The target is the RCK C-terminal domain of the uncharacterized transporter CE0595 from Corynebacterium efficiens.

Target sequence: LGGECDTKIEDTELVYSRFTVSNPDIVGRTVAELDPVANGFMIARIRQGDTEIVPHRDTVLNYSDRVRVVAAPGRMGEVRRFLGD

Starting minibinder sequence: SKEKRIAADFILSLSESDLKELAKGVDVSNSSEVDKRAESIFESRGVKLTSSSAKKWGIDNLRVQLIEAVNN

Predicted structure:
């Protein structure tokens, strides 16, 4: 159980999960380069050290960033593997 | 889908200050109010989502951003 439990978003089919970025294939890429729509998720917030930021298309993901992800519950396993968590 | 990508591109164009301004005055404990605000934002910014599934997806994801902006 590498990530936090999914938290349901009221009145939606979506859940939150928090993952740590560790996949070397995505470290250094921007949010836009991850192509979140094609990969079935959106990023709600990124925590870099003590700073929490709103993702923008040009935001770069660093090793060990903590991301709060929104996706359908059935997608979260794939999203976790994608981020490396 | 093309419409989901349009919605995502719009959401990812919003800065933190944009989100805080757009979320002003919304009661985040009232999911209906947050949904209506999200729909209003898409409409006012000319983001046309004709597919019901893309509209729901877009509204759901934008409401997440609004809730996060209030709770920051």
């Amino acid at each position: 159980l590498g990530g936090e439990c999914d938290t349901k978003i009221e009145d939606t089919e979506l859940v939150y999960s928090r993952f740590t970025v560790s996949n070397p294939d995505i470290v250094g890429r921007t949010v836009a380069e991850l192509d979140p729509v094609a990969n079935g998720f959106m990023i709600a917030r990124i925590r870099q050290g003590d700073t929490e930021i709103v993702p923008h298309r040009d935001t770069v993901l660093n090793y060990s960033d903590r991301v709060r992800v929104v996706a359908a519950p059935g997608r979260m396993g794939e999203v976790r593997r994608f981020l490396g968590d | 889908s093309k419409e989901k990508r349009i919605a995502a591109d719009f959401i990812l164009s919003l800065s933190e200050s944009d989100l805080k301004e757009l979320a002003k005055g919304v009661d985040v404990s009232n999911s209906s109010e947050v949904d209506k605000r999200a729909e209003s934002i898409f409409e006012s910014r000319g983001v046309k989502l004709t597919s019901s599934s893309a509209k729901k997806w877009g509204i759901d994801n934008l409401r997440v951003q609004l809730i996060e902006a209030v709770n920051n």

All structures and binding effects described here are computed predictions, not measurements.

## Variant 1: position 63

Q: Is predicted binding enhanced by isoleucine in place of the binder's Arg63?

A: No, it is essentially unaltered, and the parent sequence stays. On helix 4, arginine hydrogen-bonds to the backbone of target Glu10, whereas isoleucine only grazes target Ile9 and Thr12. That bond appears dispensable.

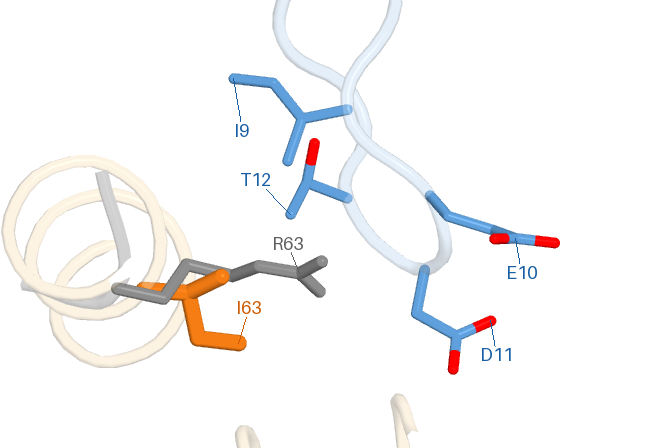
Isoleucine (orange) in place of Arg63 (gray), with target Ile9, Glu10, Asp11 and Thr12 (blue). The close-ups each come from a single predicted structure, whose polar contacts are dashed; a bond that most other predictions lack is treated as absent in the text.

## Variant 2: positions 4, 11 and 65

Q: How is predicted binding affected by glutamate in place of the binder's Lys4 and leucine in place of both Ile11 and Gln65?

A: Negatively. Positions 4 and 11 on helix 1 keep their contacts. On helix 4, Leu65 rests against target Ala44 but cannot make glutamine's hydrogen bonds to that residue's backbone and to target Arg45. This may be the cost, though no substitution is tested alone.

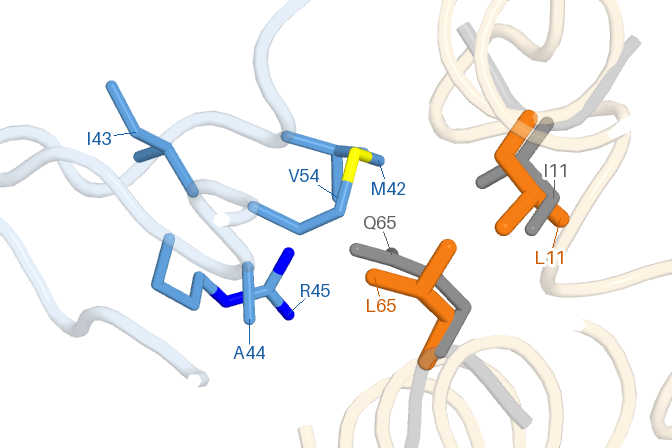
Leucines in place of Gln65 and Ile11, with target Met42, Ala44 and Arg45.

## Variant 3: position 58

Q: What does alanine in place of the binder's Gly58 do to the modelled strength of the complex?

A: It weakens it. Neither residue at this helix 4 position steadily touches the target, but neighbouring binder Trp57 loses contact with target Val37. The added methyl group may disturb the binder's own packing.

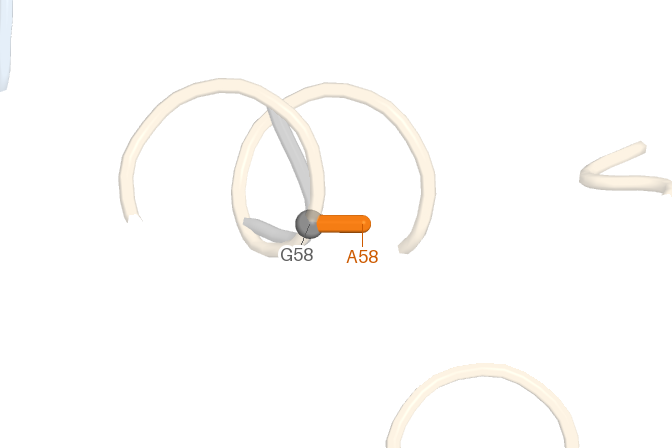
Alanine in place of Gly58, with no target residue close enough to draw.

## Variant 4: position 35

Q: Is serine in place of the binder's Asp35 worth pursuing?

A: Not for binding, which is predicted to stay about the same. This helix 3 position makes no lasting target contact with either side chain.

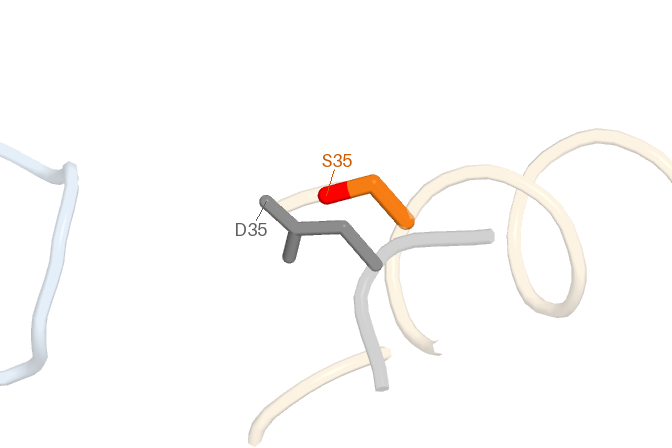
Serine in place of binder Asp35, with no target residue in range.

## Variant 5: positions 5, 11 and 64

Q: Does the binder bind better with tryptophan in place of Arg5, phenylalanine in place of Ile11 and serine in place of Val64?

A: No, it is predicted to bind far worse. In the parent sequence, Arg5 forms a salt bridge with target Asp35, Ile11 lies against target Met42, and Val64 meets target Ile9, Tyr16 and Val70. Losing both a charge pair and nonpolar packing could explain the drop, but the variant cannot be placed reliably, so its contacts are unknown.

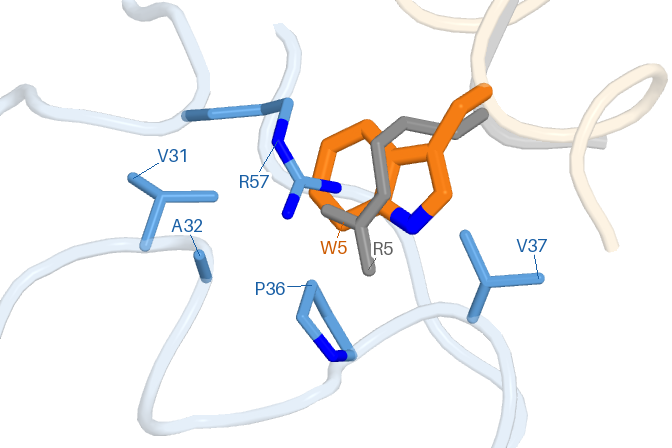
Tryptophan in place of Arg5, with the old binder overlaid on the new pose near target Val31, Pro36, Val37 and Arg57.

## Variant 6: positions 16, 61 and 72

Q: Is predicted binding enhanced by phenylalanine in place of the binder's Glu16, isoleucine in place of Asn61 and arginine in place of Asn72?

A: No, it is essentially unaltered. Position 16 on helix 2 still touches target Val54, and position 61 on helix 4 still touches target Met42. The C-terminal Arg72 gains a hydrogen bond to the backbone of target Glu52 but brings positive charge near target Arg45. Gains and losses may cancel.

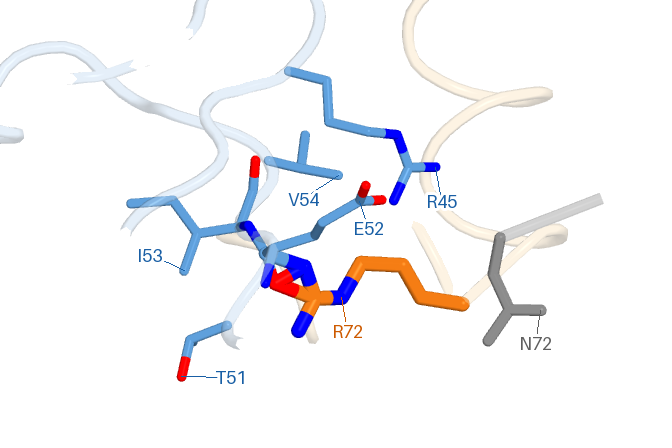
Arginine in place of Asn72, with target Arg45, Glu52 and Val54.

## Variant 7: position 72

Q: How is predicted binding affected by aspartate in place of the binder's Asn72?

A: Positively, and this variant becomes the parent sequence. Asparagine merely brushes target Glu52, while aspartate forms a salt bridge with target Arg45. The two side chains are similar in size, so the new charge is the likely cause, its attraction apparently outweighing repulsion from Glu52.

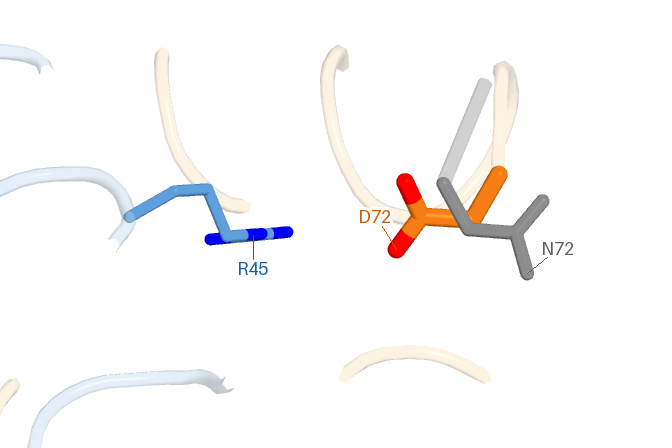
Aspartate in place of Asn72, with target Arg45.

## Variant 8: positions 4, 63 and 72

Q: What do methionine in place of the binder's Lys4, lysine in place of Arg63 and asparagine in place of Asp72 do to the modelled strength of the complex?

A: Nothing notable. Position 4 still only skims target Val37, position 63 loses its bond to the backbone of target Glu10, and position 72 loses its salt bridge. Given the earlier gain from aspartate, the contacts do not clearly explain this, though new hydrogen bonds to target Arg57 and Glu13 might compensate.

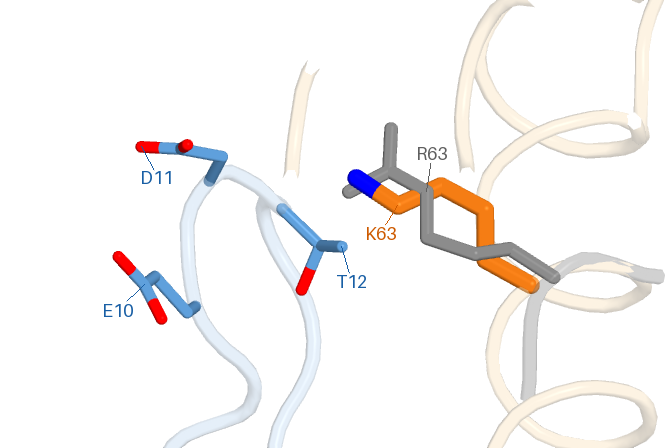
Lysine in place of Arg63, with target Glu10, Asp11 and Thr12.

## Variant 9: positions 57, 61 and 64

Q: Is a binder with leucine in place of Trp57, serine in place of Asn61 and tryptophan in place of Val64 worth pursuing?

A: No, it is expected to bind worse. All three lie on helix 4, and the binder shifts on the target. Position 57 leaves target Val37 and Met42 for Ile9, Ser61 stays on Met42, and Trp64 keeps target Tyr16 and Val70 but loses Ile9. Moving bulk along this face probably spoils the fit.

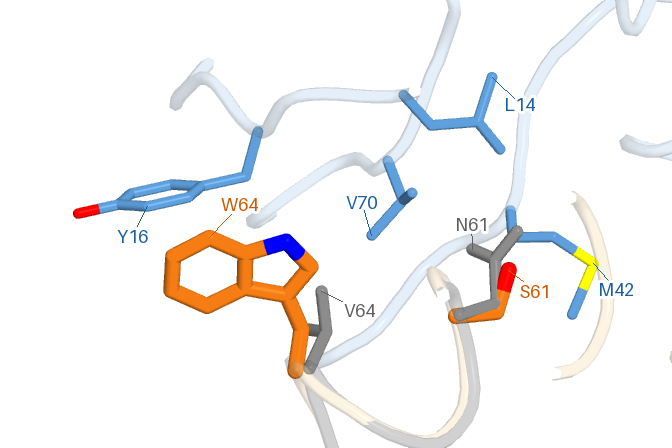
Tryptophan in place of Val64 and serine in place of Asn61, with the old binder overlaid on the new pose near target Leu14, Tyr16, Met42 and Val70.

## Variant 10: position 63

Q: Does lysine in place of Arg63, by itself, make the binder bind better?

A: No, predicted binding stays about the same. Lysine preserves the positive charge and the hydrogen bond to the backbone of target Glu10. Its added contact with target Ile9 brings no evident benefit.

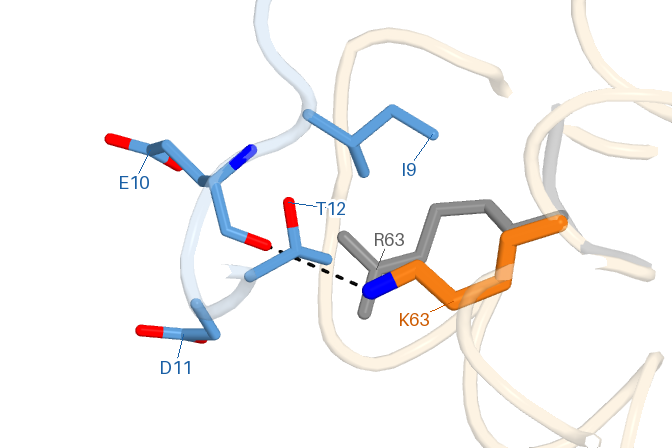
Lysine in place of Arg63, with target Ile9, Glu10, Asp11 and Thr12.

## Variant 11: positions 3, 52 and 68

Q: Is predicted binding enhanced by arginine in place of the binder's Glu3, proline in place of Ser52 and phenylalanine in place of Glu68?

A: Yes, greatly, and all three enter the parent sequence. Positions 3 and 52 have no steady target contact before or after. On helix 4, Glu68 hydrogen-bonds to target Tyr16, touches target Arg45 and forms a salt bridge with target Arg68. Phenylalanine instead packs against all three and target Ala44, while binder Asp72 picks up a salt bridge to target Arg68.

An aromatic ring suits a surface made of tyrosine, alanine and the hydrocarbon stems of arginines. Phe68 is therefore a plausible contributor, but its effect is not separated from the other two.

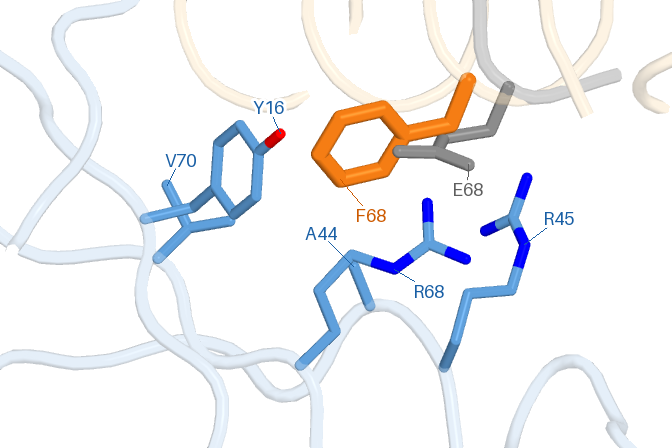
Phenylalanine in place of Glu68, with target Tyr16, Ala44, Arg45, Arg68 and Val70.

## Variant 12: position 45

Q: How is predicted binding affected by asparagine in place of the binder's own Arg45?

A: It isn't, really. Neither side chain at this helix 3 position holds a contact with the target, which probably explains the tolerance.

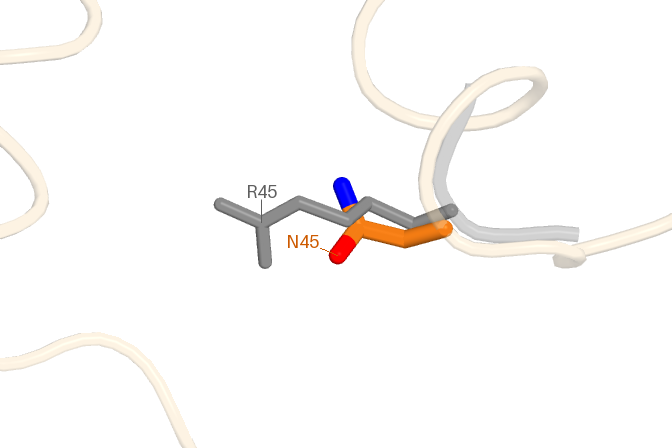
Asparagine in place of binder Arg45, with no target residue near enough to show.

## Variant 13: position 61

Q: What does tryptophan in place of the binder's Asn61 do to the modelled strength of the complex?

A: It weakens it sharply. Tryptophan keeps asparagine's contact with target Met42, reaches target Pro36 and hydrogen-bonds to the backbone of target Ile43. However, binder Ala8, Ile11 and Leu12 all lose Met42. The large ring seems to crowd helix 1 off this nonpolar side chain.

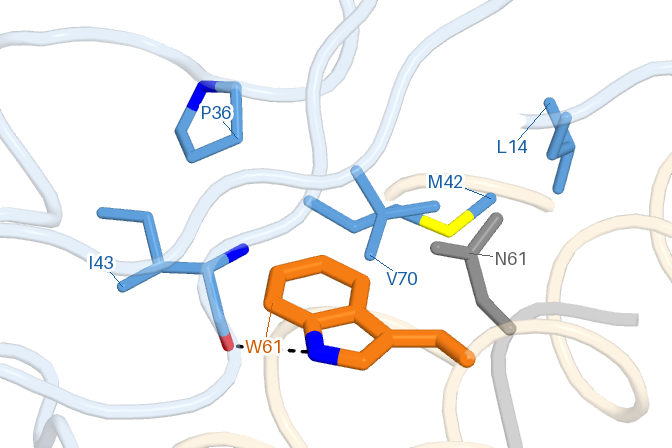
Tryptophan in place of Asn61, with target Pro36, Met42 and Ile43.

## Variant 14: position 31

Q: Is histidine in place of the binder's Ser31 worth pursuing?

A: No, it is predicted to bind slightly worse. On helix 3, serine touches and hydrogen-bonds to target Asp11, and histidine does the same with both target Glu10 and Asp11. These extra contacts do not explain the small decline.

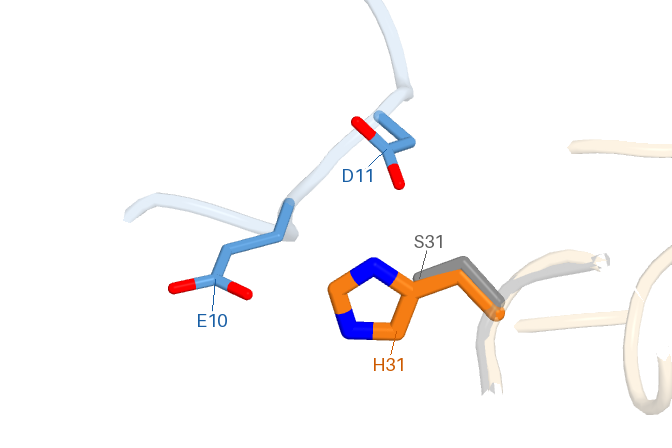
Histidine in place of Ser31, with target Glu10 and Asp11.

## Variant 15: positions 4, 61 and 63

Q: Does the binder bind better with arginine in place of Lys4, histidine in place of Asn61 and isoleucine in place of Arg63?

A: Yes, predicted binding rises slightly, and all three join the parent sequence. His61 keeps target Met42 and adds target Leu14 and Val70. Position 4 loosens its contact with target Val37, and position 63 trades hydrogen bonds to the backbone of target Glu10 and Asp11 for packing against Thr12.

Histidine may fill space without tryptophan's crowding. Ile63 alone is neutral in the starting design, but the source of this gain remains unisolated.

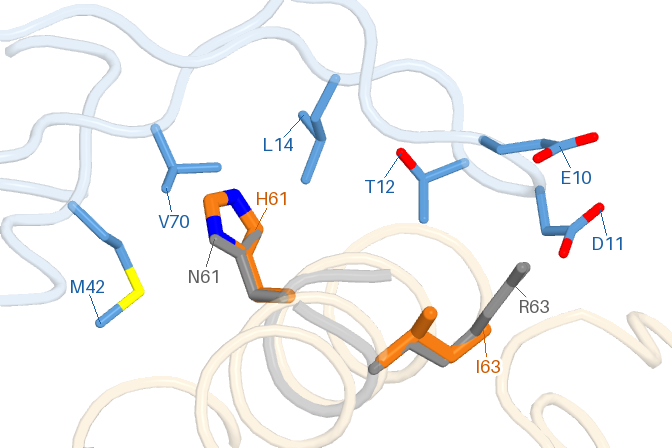
Histidine in place of Asn61 and isoleucine in place of Arg63, with target Thr12, Leu14, Met42 and Val70.

## Variant 16: positions 16, 19 and 67

Q: Is predicted binding enhanced by lysine in place of the binder's Glu16, aspartate in place of Leu19 and alanine in place of Ile67?

A: No, it is greatly diminished. In the parent sequence, Glu16 and Leu19 on helix 2 rest on target Val54, and Ile67 grazes target Ile9 and Glu10. A charge replacing leucine could disrupt that packing or the binder's fold, but the variant yields no trustworthy pose in which to check.

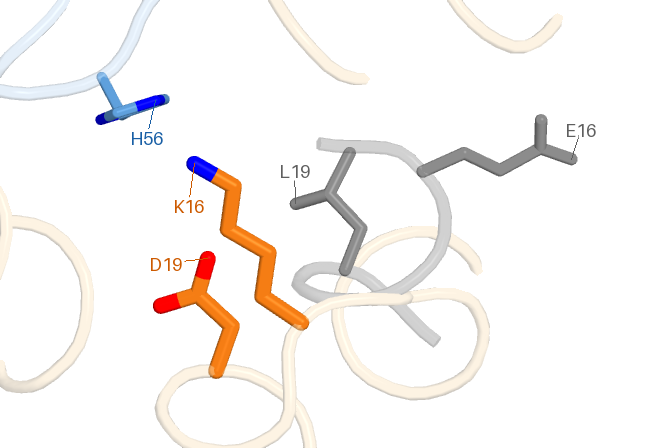
Lysine in place of Glu16 and aspartate in place of Leu19, with the old binder overlaid on the new pose near target His56.

## Variant 17: position 51

Q: How is predicted binding affected by glycine in place of the binder's Ser51?

A: Hardly at all. This loop position has no persistent target contact either way. Binder Asp72 loses its salt bridge to target Arg45 at no apparent cost, perhaps because it still pairs with target Arg68.

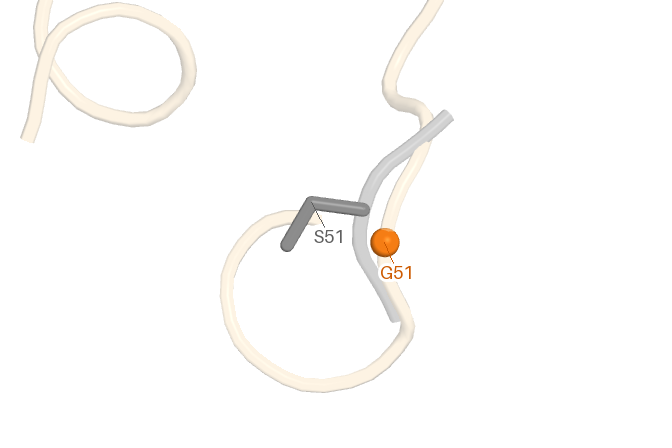
Glycine in place of Ser51, with no target residue within drawing distance.

## Variant 18: position 69

Q: What does tryptophan in place of the binder's Ala69 do to the modelled strength of the complex?

A: It weakens it severely. Ala69, near the end of helix 4, lightly touches target Arg45. There may be no room for a large ring, though the variant's placement is too uncertain to confirm a clash.

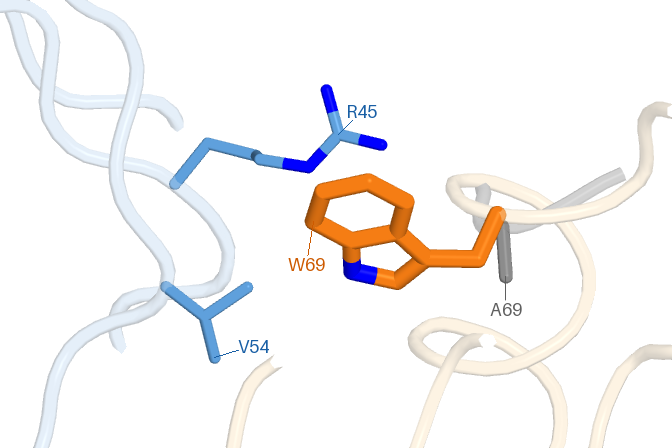
Tryptophan in place of Ala69, with target Arg45 and Val54.

## What the predictions favor

Variant 15 is the best overall and is predicted to bind far better than the start. It carries the new residues Arg3, Arg4, Pro52, His61, Ile63, Phe68 and Asp72.

Final sequence: SKRRRIAADFILSLSESDLKELAKGVDVSNSSEVDKRAESIFESRGVKLTSPSAKKWGIDHLIVQLIFAVND

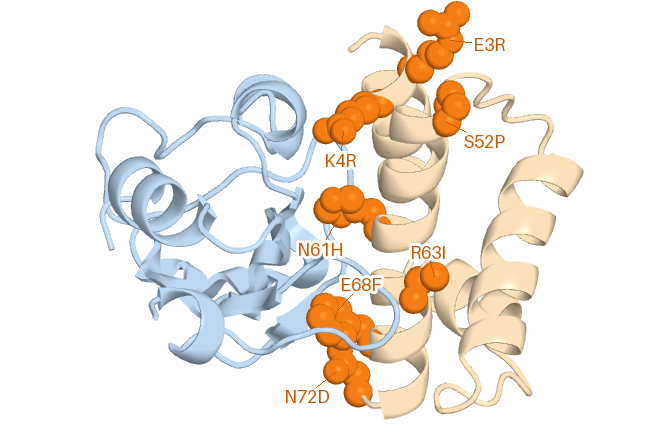
The final complex, with the target pale blue, the binder pale orange and side chains that differ from the start as orange spheres.

The predictions favor a largely nonpolar centre built around target Met42, enclosed by binder Ala8, Ile11 and Leu12 on helix 1 and Trp57 and a medium-sized residue such as His61 on helix 4. Binder Val64 covers target Ile9 and Val70, an aromatic residue at 68 covers target Tyr16 and Ala44, and Leu19 on helix 2 covers target Val54.

Around this centre, they favor complementary polar groups. An acidic residue at binder position 72, facing target Arg45 and Arg68, is the only substitution that helps when tried alone. The best design also keeps binder Arg5 paired with target Asp35, binder Asp9 with target Arg57, and binder Gln65 with target Arg45. Binder positions 35, 45, 51 and 63 tolerate the substitutions tried.

The predictions disfavor tryptophan at binder position 61 or 69, alanine at 58 and, mildly, histidine at 31. On evidence from combined substitutions only, they also argue against a charge at 19, serine or tryptophan at 64, and the loss of Arg5, Trp57 or Gln65.